# Changing an antibody Fv against a Mesorhizobium DUF982 protein

The surface this antibody covers is a stretch of beta strands, with neighbouring loops and the edge of a helix, on a DUF982 domain-containing protein from an unclassified Mesorhizobium. It mixes charged side chains with hydrophobic ones. All structures and binding effects here are computed, not measured.

Target: MTALRRFERPVVVRVGRHSTERIVFDVNEAANILLRDLHRQTERRRVAMDACLQVLRGEAHPPAARRAFVAAALEPKILRSD

Starting Fv: VH: EVQLVESGGGLVQPGKSLKLSCEASGFTTKSDLMHWVRQAPGRGLESVAYIINRGNYKKYADAVKGRFTVSRDNAKNLLFLQMNILKSEDTAMYYCARIDNDPAYWGQGTMVTVSS VL: DIQMTQSPSSLPASLGDRVTINCQASQDIGTRYNWYQQKPGKAPKLLIYYNSNRADGVPSRFSGSGSGRDSSFTISSLESEDIGSYYCQQYFSAPRTFGPGTKLEIK

Structure prediction before any mutation:
Amino acid sequence: MTALRRFERPVVVRVGRHSTERIVFDVNEAANILLRDLHRQTERRRVAMDACLQVLRGEAHPPAARRAFVAAALEPKILRSD
Amino acid sequence: EVQLVESGGGLVQPGKSLKLSCEASGFTTKSDLMHWVRQAPGRGLESVAYIINRGNYKKYADAVKGRFTVSRDNAKNLLFLQMNILKSEDTAMYYCARIDNDPAYWGQGTMVTVSS
Amino acid sequence: DIQMTQSPSSLPASLGDRVTINCQASQDIGTRYNWYQQKPGKAPKLLIYYNSNRADGVPSRFSGSGSGRDSSFTISSLESEDIGSYYCQQYFSAPRTFGPGTKLEIK
């Protein structure tokens, strides 16, 4: 069983062709969205993906990854709540 | 030792209002997504509303939009569902729940019957 | 909203049988499937989360598998205490949606 790397507060984004609202509770979910749903290769996306991977490797803590994910979600205007 | 306890259900006539309460113990709800889920007798489970981020973000099922309001009091670990303009279709067991990931928690439910 | 379907809707089975219940989502949701057991008059109880992980205290005879648009829930050897209804639920998107349920009955 893989331990969840929970955010202290969920992040709400709207992504995909159906404009699906995703409620992001942890670093794993954030990383999946960055990989599968943010298609433009921007600096904010790269920074967010790196931050998430560091947490998944046990090298960092969720708050920094959360902040980077929020910043990446603002860029294509998919952020609904943080 | 987590518990969710719903209250406030009962028998009411169509067009009337009820307010349901849910008290959480054994965890704090202010950082979690909390849901109201209902189940009509002999039917499946249906999401009614959810609330997140200390009450900043709320969503409702189409069937209850404009009639129901979800709210929370994080200091008291309480979740509320204000149900206005009740219809017979709203007859159901109402659960408060945390159902997004492990672990999931459900209350035992409170029954709302809307009948003439 | 993501639509969830389940089959079968009703499942009569004998003690000791291997029982499988299937669930389909209207889009690819990866492994974001929960499975619940509901006894008459009781709240649902989480059995399986993240499609294949057993919740704490859930016997090993319960399992889940699949991904994407399909999830399967299996009881390897049915026991009398397993009577009840079983629901899949997606937690990929909001609102959370449930399958219509499968009523499991012991013959």

Numbering runs sequentially along each chain. Antibody residues are marked heavy-chain or light-chain, and the rest belong to the target. Each trial is compared with the parent, the best design so far. The starting Fv has no reliable modelled pose, so its contacts are unknown.

## Trial 1: heavy-chain Y57S + R98E

The changes shrink CDR-H2 Tyr57 and reverse the charge of CDR-H3 Arg98. Judged against the parent, the pair diminishes predicted binding. The pose remains uncertain, leaving no contacts to explain why.

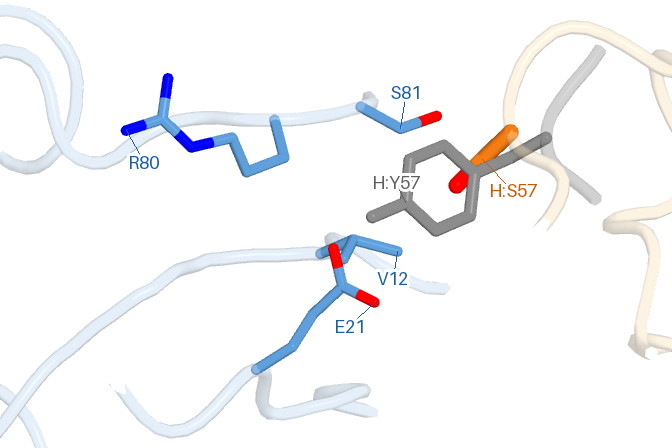
Heavy-chain Y57S with target Val12, Glu21, Arg80 and Ser81, showing the old side chain in gray, the new in orange and target residues in blue. The close-ups each come from a single predicted structure, whose polar contacts are dashed; the text goes by what most predictions agree on, which may be fewer bonds.

## Trial 2: heavy-chain Y57D + K59V

In CDR-H2, Tyr57 becomes acidic and Lys59 becomes small and hydrophobic. This is expected to lower affinity. Again no dependable pose emerges, and neither change can be singled out.

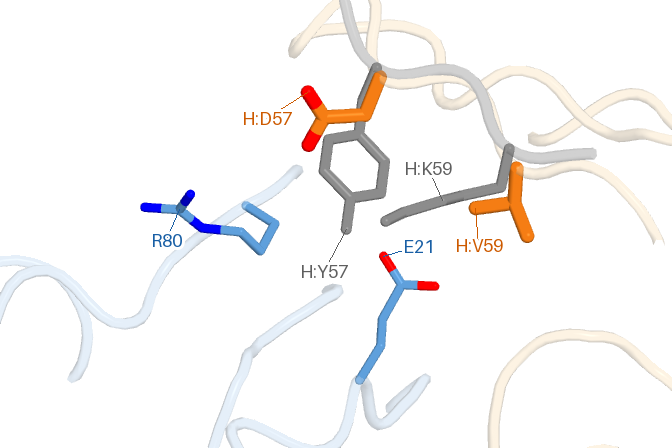
Heavy-chain Y57D + K59V with target Glu21 and Arg80, the old binder laid onto the new pose.

## Trial 3: heavy-chain N101S

CDR-H3 Asn101 becomes a smaller polar residue. The predicted hold on the target is neither tighter nor looser. The pose is still unresolved, and the parent stays.

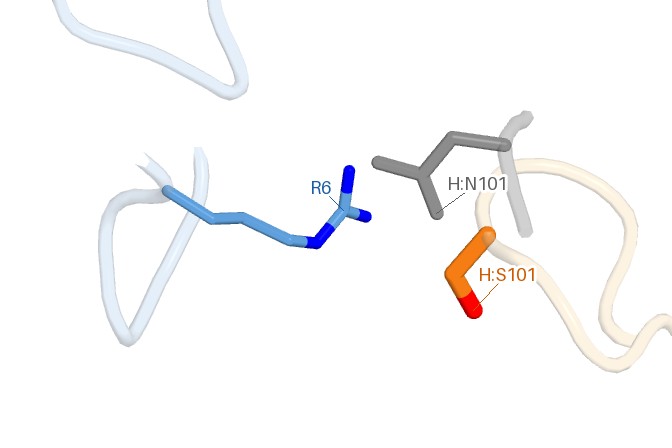
Heavy-chain N101S with target Arg6, the old binder laid onto the new pose.

## Trial 4: heavy-chain S31D + K59N + light-chain Q27S

Heavy-chain Ser31 in CDR-H1 gains a negative charge, heavy-chain Lys59 loses a positive one, and light-chain Gln27 in CDR-L1 shortens. Here the combination raises predicted binding and becomes the parent.

A credible pose appears. Heavy-chain Asp31 rests against Arg9, heavy-chain Asn59 grazes Arg14 and Glu21, and light-chain Ser27 makes no lasting contact. A less positive binder may suit this arginine-rich surface, though no single change can take the credit.

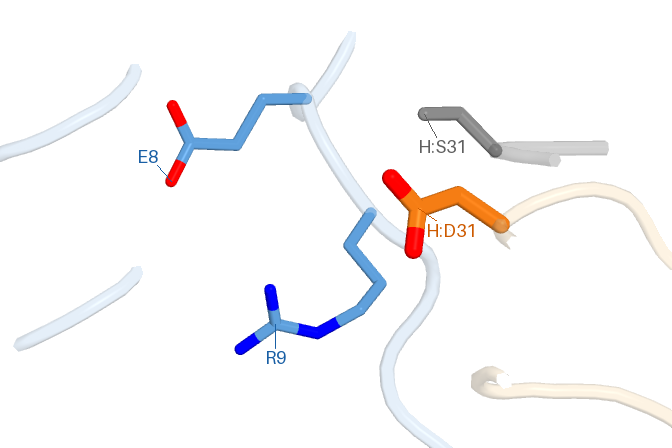
Heavy-chain S31D with target Glu8 and Arg9.

## Trial 5: heavy-chain Y57N

Heavy-chain Tyr57 lies against Val12, Glu21, Arg80 and Ser81, and hydrogen-bonds to Arg14 and Glu21. If it becomes asparagine, predicted binding is poorer.

The pose turns unreliable. Asparagine can hydrogen-bond, but probably lacks the reach and broad ring needed to span these residues. The earlier serine and aspartate variants fit that reading.

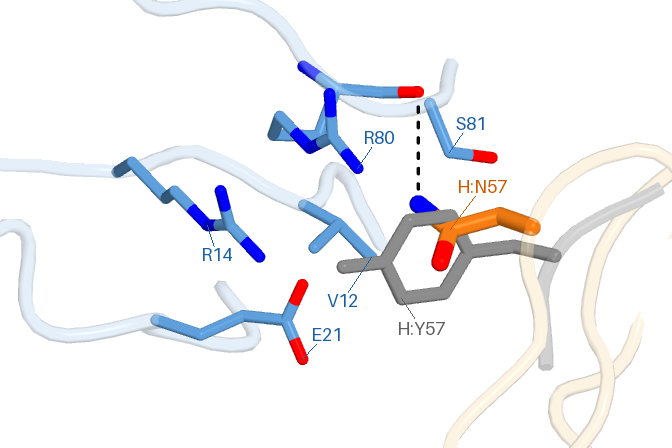
Heavy-chain Y57N with target Val12, Arg14, Glu21, Arg80 and Ser81.

## Trial 6: light-chain F92E + A94M

In CDR-L3, Phe92 leans on Arg22 and forms a backbone hydrogen bond with it. Ala94 pairs backbone to backbone with Glu21 and touches Glu21 and Ile23. The variant is predicted to be strongly affinity-lowering.

No trustworthy pose survives. Glutamate removes the aromatic face, and methionine may crowd the close backbone pairing. Either could be responsible.

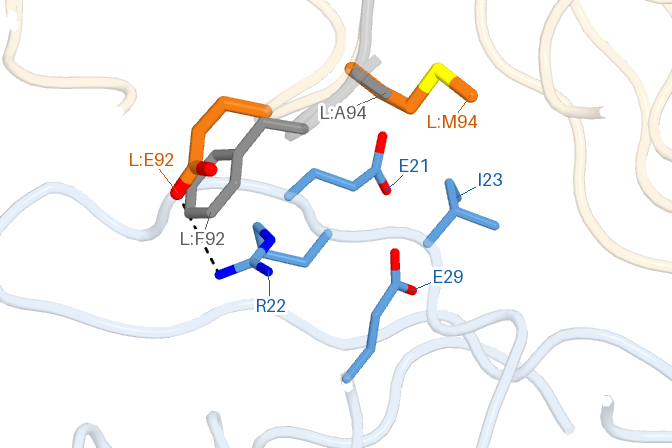
Light-chain F92E + A94M with target Glu21, Arg22, Ile23 and Glu29.

## Trial 7: heavy-chain L33V + Y50D + N59Y

Heavy-chain Leu33 contacts Ile23 and Phe25, Tyr50 hydrogen-bonds to Glu21 and covers Ile23, and Asn59 skims Arg14 and Glu21. Against the parent, these changes diminish modelled binding.

The pose is lost. One plausible cause is that aspartate replaces a hydrogen-bond donor with a negative charge near Glu21, but that change is not tested alone.

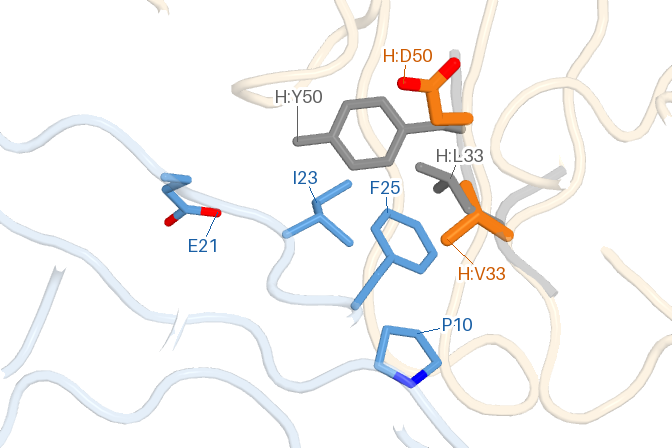
Heavy-chain L33V + Y50D with target Pro10, Glu21, Ile23 and Phe25.

## Trial 8: heavy-chain N59D + light-chain F92Y + R96T

Heavy-chain Asn59 sits lightly by Arg14 and Glu21, light-chain Phe92 holds Arg22, and light-chain Arg96 brushes Ile23 and Phe25. The set is expected to lower affinity sharply.

The complex cannot be placed reliably. The new aspartate might repel Glu21, or threonine might leave a gap beside Ile23.

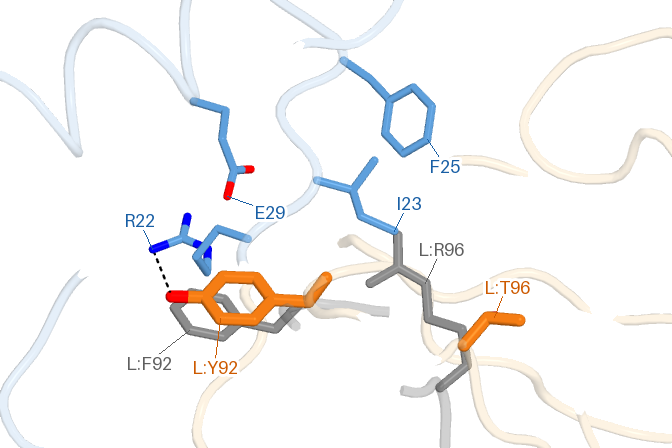
Light-chain F92Y + R96T with target Arg22, Ile23, Phe25 and Glu29.

## Trial 9: heavy-chain R54M + light-chain F92Y

Heavy-chain Arg54 in CDR-H2 sits near the similarly charged Arg9, while light-chain Phe92 lies on Arg22. The predicted hold after both changes is looser.

The pose becomes uncertain. Removing an apparent repulsion does not pay off in this pairing, and the contacts do not say why.

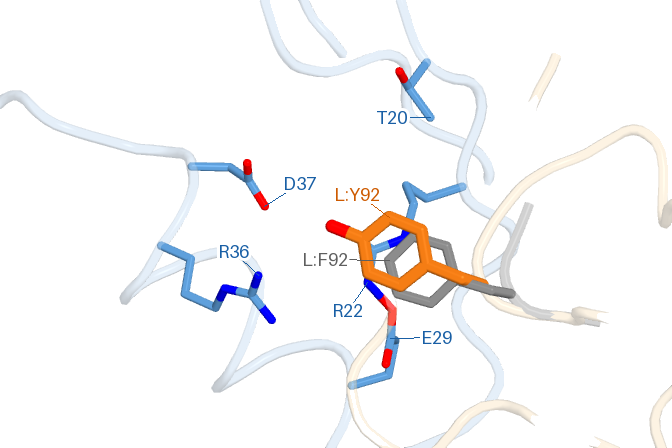
Light-chain F92Y with target Thr20, Arg22, Glu29, Arg36 and Asp37.

## Trial 10: heavy-chain L33A + G55D

Heavy-chain Leu33 in CDR-H1 presses on Ile23 and Phe25, while Gly55 in CDR-H2 has no consistent partner. Here the pair raises predicted binding and is carried forward.

Heavy-chain Ala33 only grazes those hydrophobic residues. Heavy-chain Asp55 hydrogen-bonds to Ser81 and the backbone of Asp82, despite the nearby negative charge. Elsewhere, heavy-chain Asp100 gains a backbone hydrogen bond with Arg6, light-chain Arg32 forms a salt bridge with Asp26, and light-chain Arg96 settles against Ile23. The smaller side chain may let the Fv reseat while the aspartate anchors the target's C-terminus, but their shares are unknown.

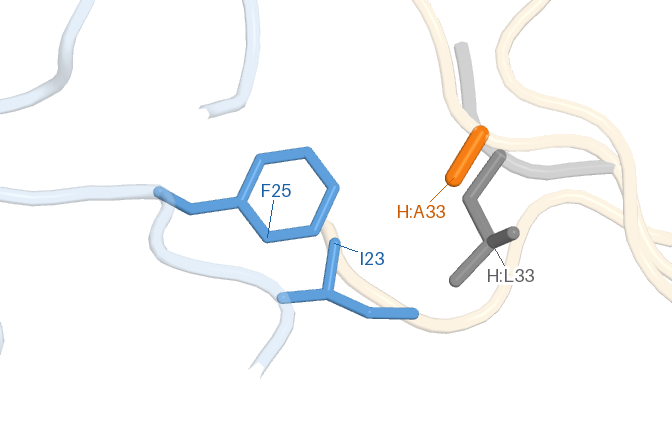
Heavy-chain L33A with target Ile23 and Phe25.

## Trial 11: heavy-chain D100Y + N101W + light-chain R96K

Heavy-chain Asp100 touches Phe25 and has its backbone bond with Arg6, heavy-chain Asn101 grazes both, and light-chain Arg96 contacts Ile23. If all three change, predicted binding is much poorer.

No convincing pose remains. Two large aromatics may overfill the space under CDR-H3, though the lost acid or the lysine could also matter.

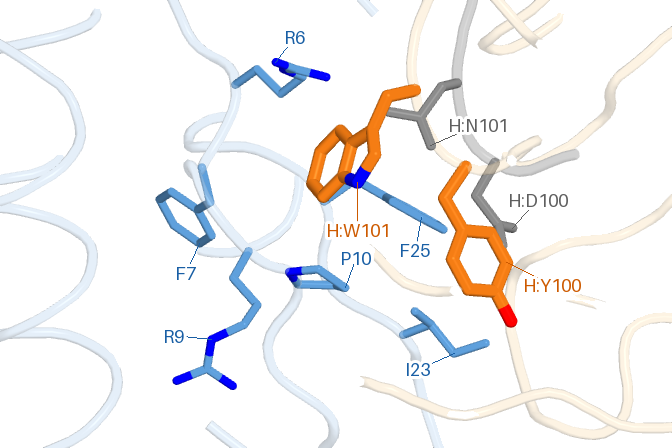
Heavy-chain D100Y + N101W with target Arg6, Phe7, Arg9, Pro10, Ile23 and Phe25.

## Trial 12: heavy-chain D31N

Heavy-chain Asp31, which rests on Arg9, becomes its neutral amide. This variant is predicted to be affinity-enhancing and becomes the parent.

Asparagine keeps the Arg9 contact. Heavy-chain Ile52 shifts from Pro10 to Ile23, and heavy-chain Asn53 now touches Pro10 and hydrogen-bonds to its backbone. The bonds from heavy-chain Asn59 to Glu21 and heavy-chain Asp100 to Arg6 disappear. The charge at position 31 seems unnecessary, perhaps because Arg9 has the acidic Glu8 next door.

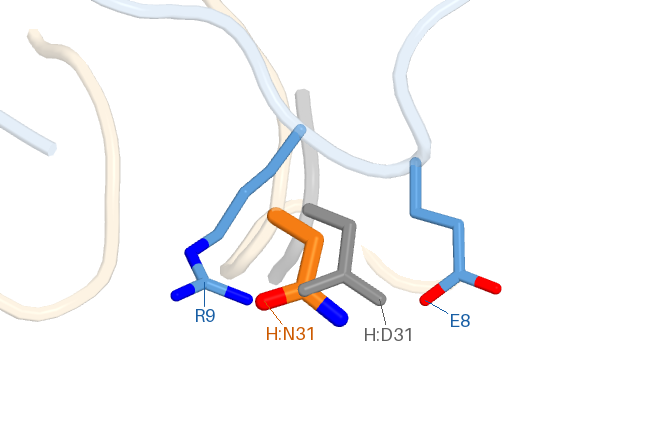
Heavy-chain D31N with target Glu8 and Arg9.

## Trial 13: heavy-chain P103S + light-chain F92Y

Heavy-chain Pro103 in CDR-H3 has no stable target contact, and light-chain Phe92 holds Arg22. Compared with the parent, the pair diminishes computed binding.

Heavy-chain Ser103 also stays clear of the target. Light-chain Tyr92 keeps the old contacts and adds a hydrogen bond to Arg22. Other contacts are gained and lost, and the losses include the salt bridge from light-chain Arg32 to Asp26. The hydroxyl may shift the light chain, or losing proline may loosen CDR-H3.

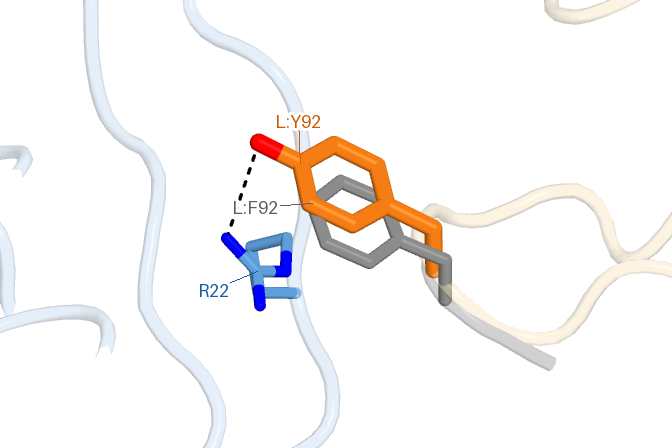
Light-chain F92Y with target Arg22.

## Trial 14: heavy-chain N31D + light-chain S93K + R96W

Heavy-chain Asn31 contacts Arg9, light-chain Ser93 skims Thr20, Glu21 and Arg22, and light-chain Arg96 meets Ile23. These changes are expected to lower affinity greatly.

The pose is no longer credible. Reverting position 31 undoes the gain of trial 12, while lysine near Arg22 and a bulky tryptophan may add repulsion and crowding.

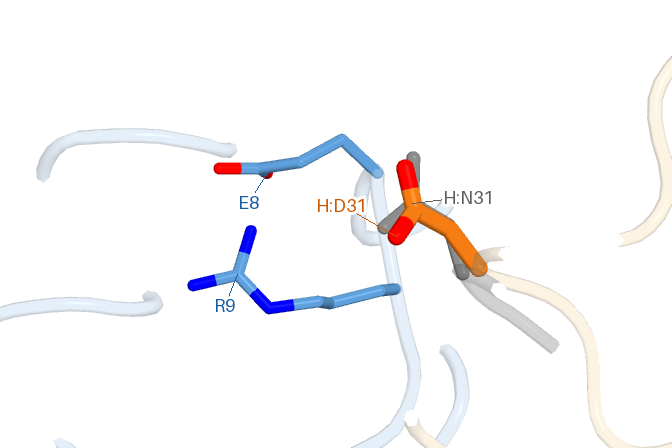
Heavy-chain N31D with target Glu8 and Arg9.

## Trial 15: heavy-chain D100S

Heavy-chain Asp100 lies against Phe25. With serine in its place, the modelled hold is far looser.

This change alone costs the reliable pose. A simple contact with Phe25 hardly explains that, so the carboxylate may help shape CDR-H3 or balance nearby positive charges.

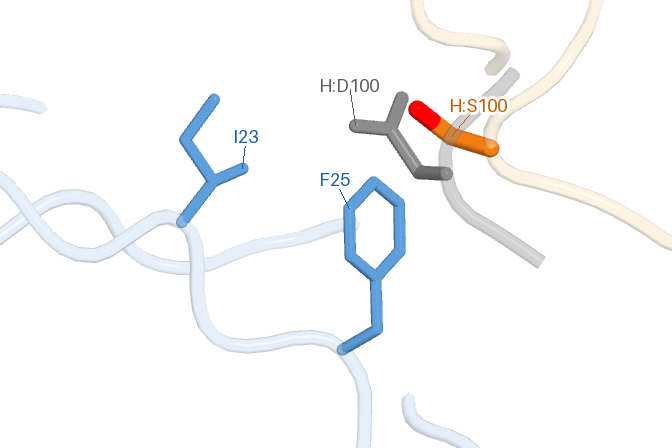
Heavy-chain D100S with target Ile23 and Phe25, the variant laid onto the earlier design's pose.

## Trial 16: heavy-chain N101R + light-chain N53S + F92I

Heavy-chain Asn101 now hydrogen-bonds to Arg6, light-chain Asn53 in CDR-L2 has no regular partner, and light-chain Phe92 sits on Arg22. Here the combination lowers predicted binding steeply.

Heavy-chain Arg101 touches Arg6, bringing positive charges together. Light-chain Ile92 keeps the Arg22 contacts, and light-chain Ser53 stays off the target. Heavy-chain Arg54 approaches Arg9, and heavy-chain Asn53 loses Pro10. Repulsion is a reasonable suspect, although it is not isolated.

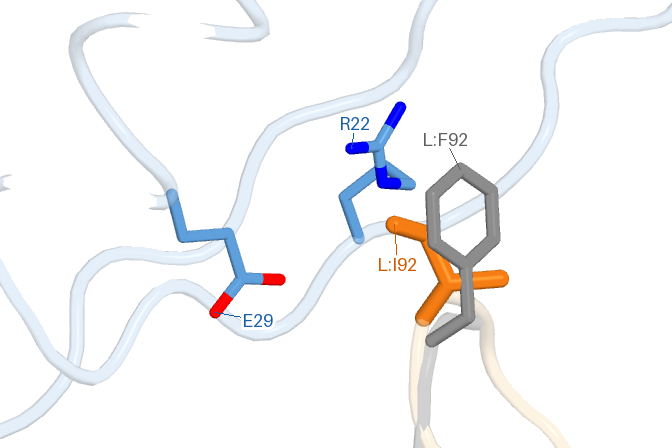
Light-chain F92I with target Arg22 and Glu29.

## Trial 17: heavy-chain D100S + light-chain R96F

Heavy-chain Asp100 contacts Phe25, and light-chain Arg96 contacts Ile23. If both change, binding is predicted to be much poorer.

The new residues keep those partners, but light-chain Ala94 loses Ile23, heavy-chain Asn53 no longer rests on Pro10, and heavy-chain Arg54 nears Arg9. D100S is already costly alone, and phenylalanine does not rescue it.

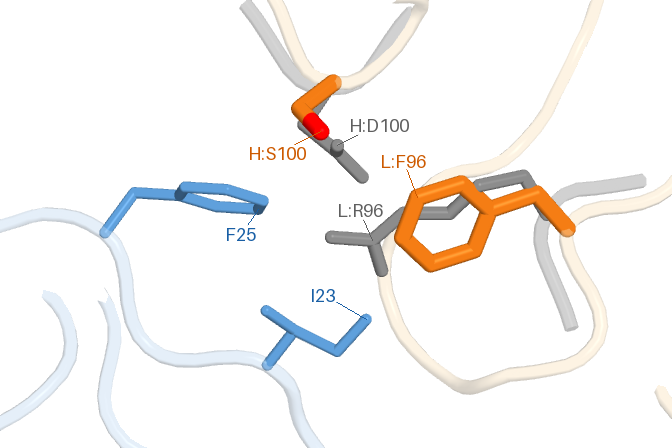
Heavy-chain D100S + light-chain R96F with target Ile23 and Phe25.

## The best design

The best design comes from trial 12 and carries heavy-chain S31N + L33A + G55D + K59N + light-chain Q27S. Its predicted binding is far better than the start's, with moderate confidence in the modelled interface.

Final Fv: VH: EVQLVESGGGLVQPGKSLKLSCEASGFTTKNDAMHWVRQAPGRGLESVAYIINRDNYKNYADAVKGRFTVSRDNAKNLLFLQMNILKSEDTAMYYCARIDNDPAYWGQGTMVTVSS VL: DIQMTQSPSSLPASLGDRVTINCQASSDIGTRYNWYQQKPGKAPKLLIYYNSNRADGVPSRFSGSGSGRDSSFTISSLESEDIGSYYCQQYFSAPRTFGPGTKLEIK

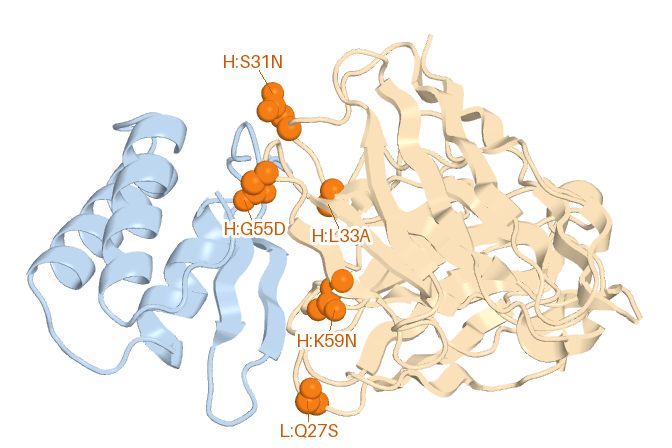
The final complex, with the target pale blue, the binder pale orange and side chains that differ from the start as orange spheres.

## What this target wants from a binder

The predictions favor aromatics with hydrogen-bonding tips around Glu21: heavy-chain Tyr57, which spans Val12, Arg14 and Arg80 too, and heavy-chain Tyr50. Light-chain Phe92 and the small light-chain Ala94 hold the same strand through backbone bonds. Heavy-chain Tyr50 and Ile52, with light-chain Ala94 and Arg96, cover Ile23, and heavy-chain Asp100 meets Phe25.

At the rim, they favor neutral amides: heavy-chain Asn31 at Arg9, Asn53 at Pro10 and Ser81, and Asn101 at Arg6. Heavy-chain Asp55 also bonds to Ser81, light-chain Arg32 pairs with Asp26 and Glu29, and light-chain Tyr50 touches Leu4. Heavy-chain Ala33 and Asp55 are supported only as a pair.

The clearest things to avoid are shrinking heavy-chain Tyr57, trading heavy-chain Asp100 for serine, and restoring the acid at heavy-chain 31. Combined changes also argue, less firmly, against extra bulk in CDR-H3, positive charge facing Arg6, and replacing light-chain Phe92 or Arg96.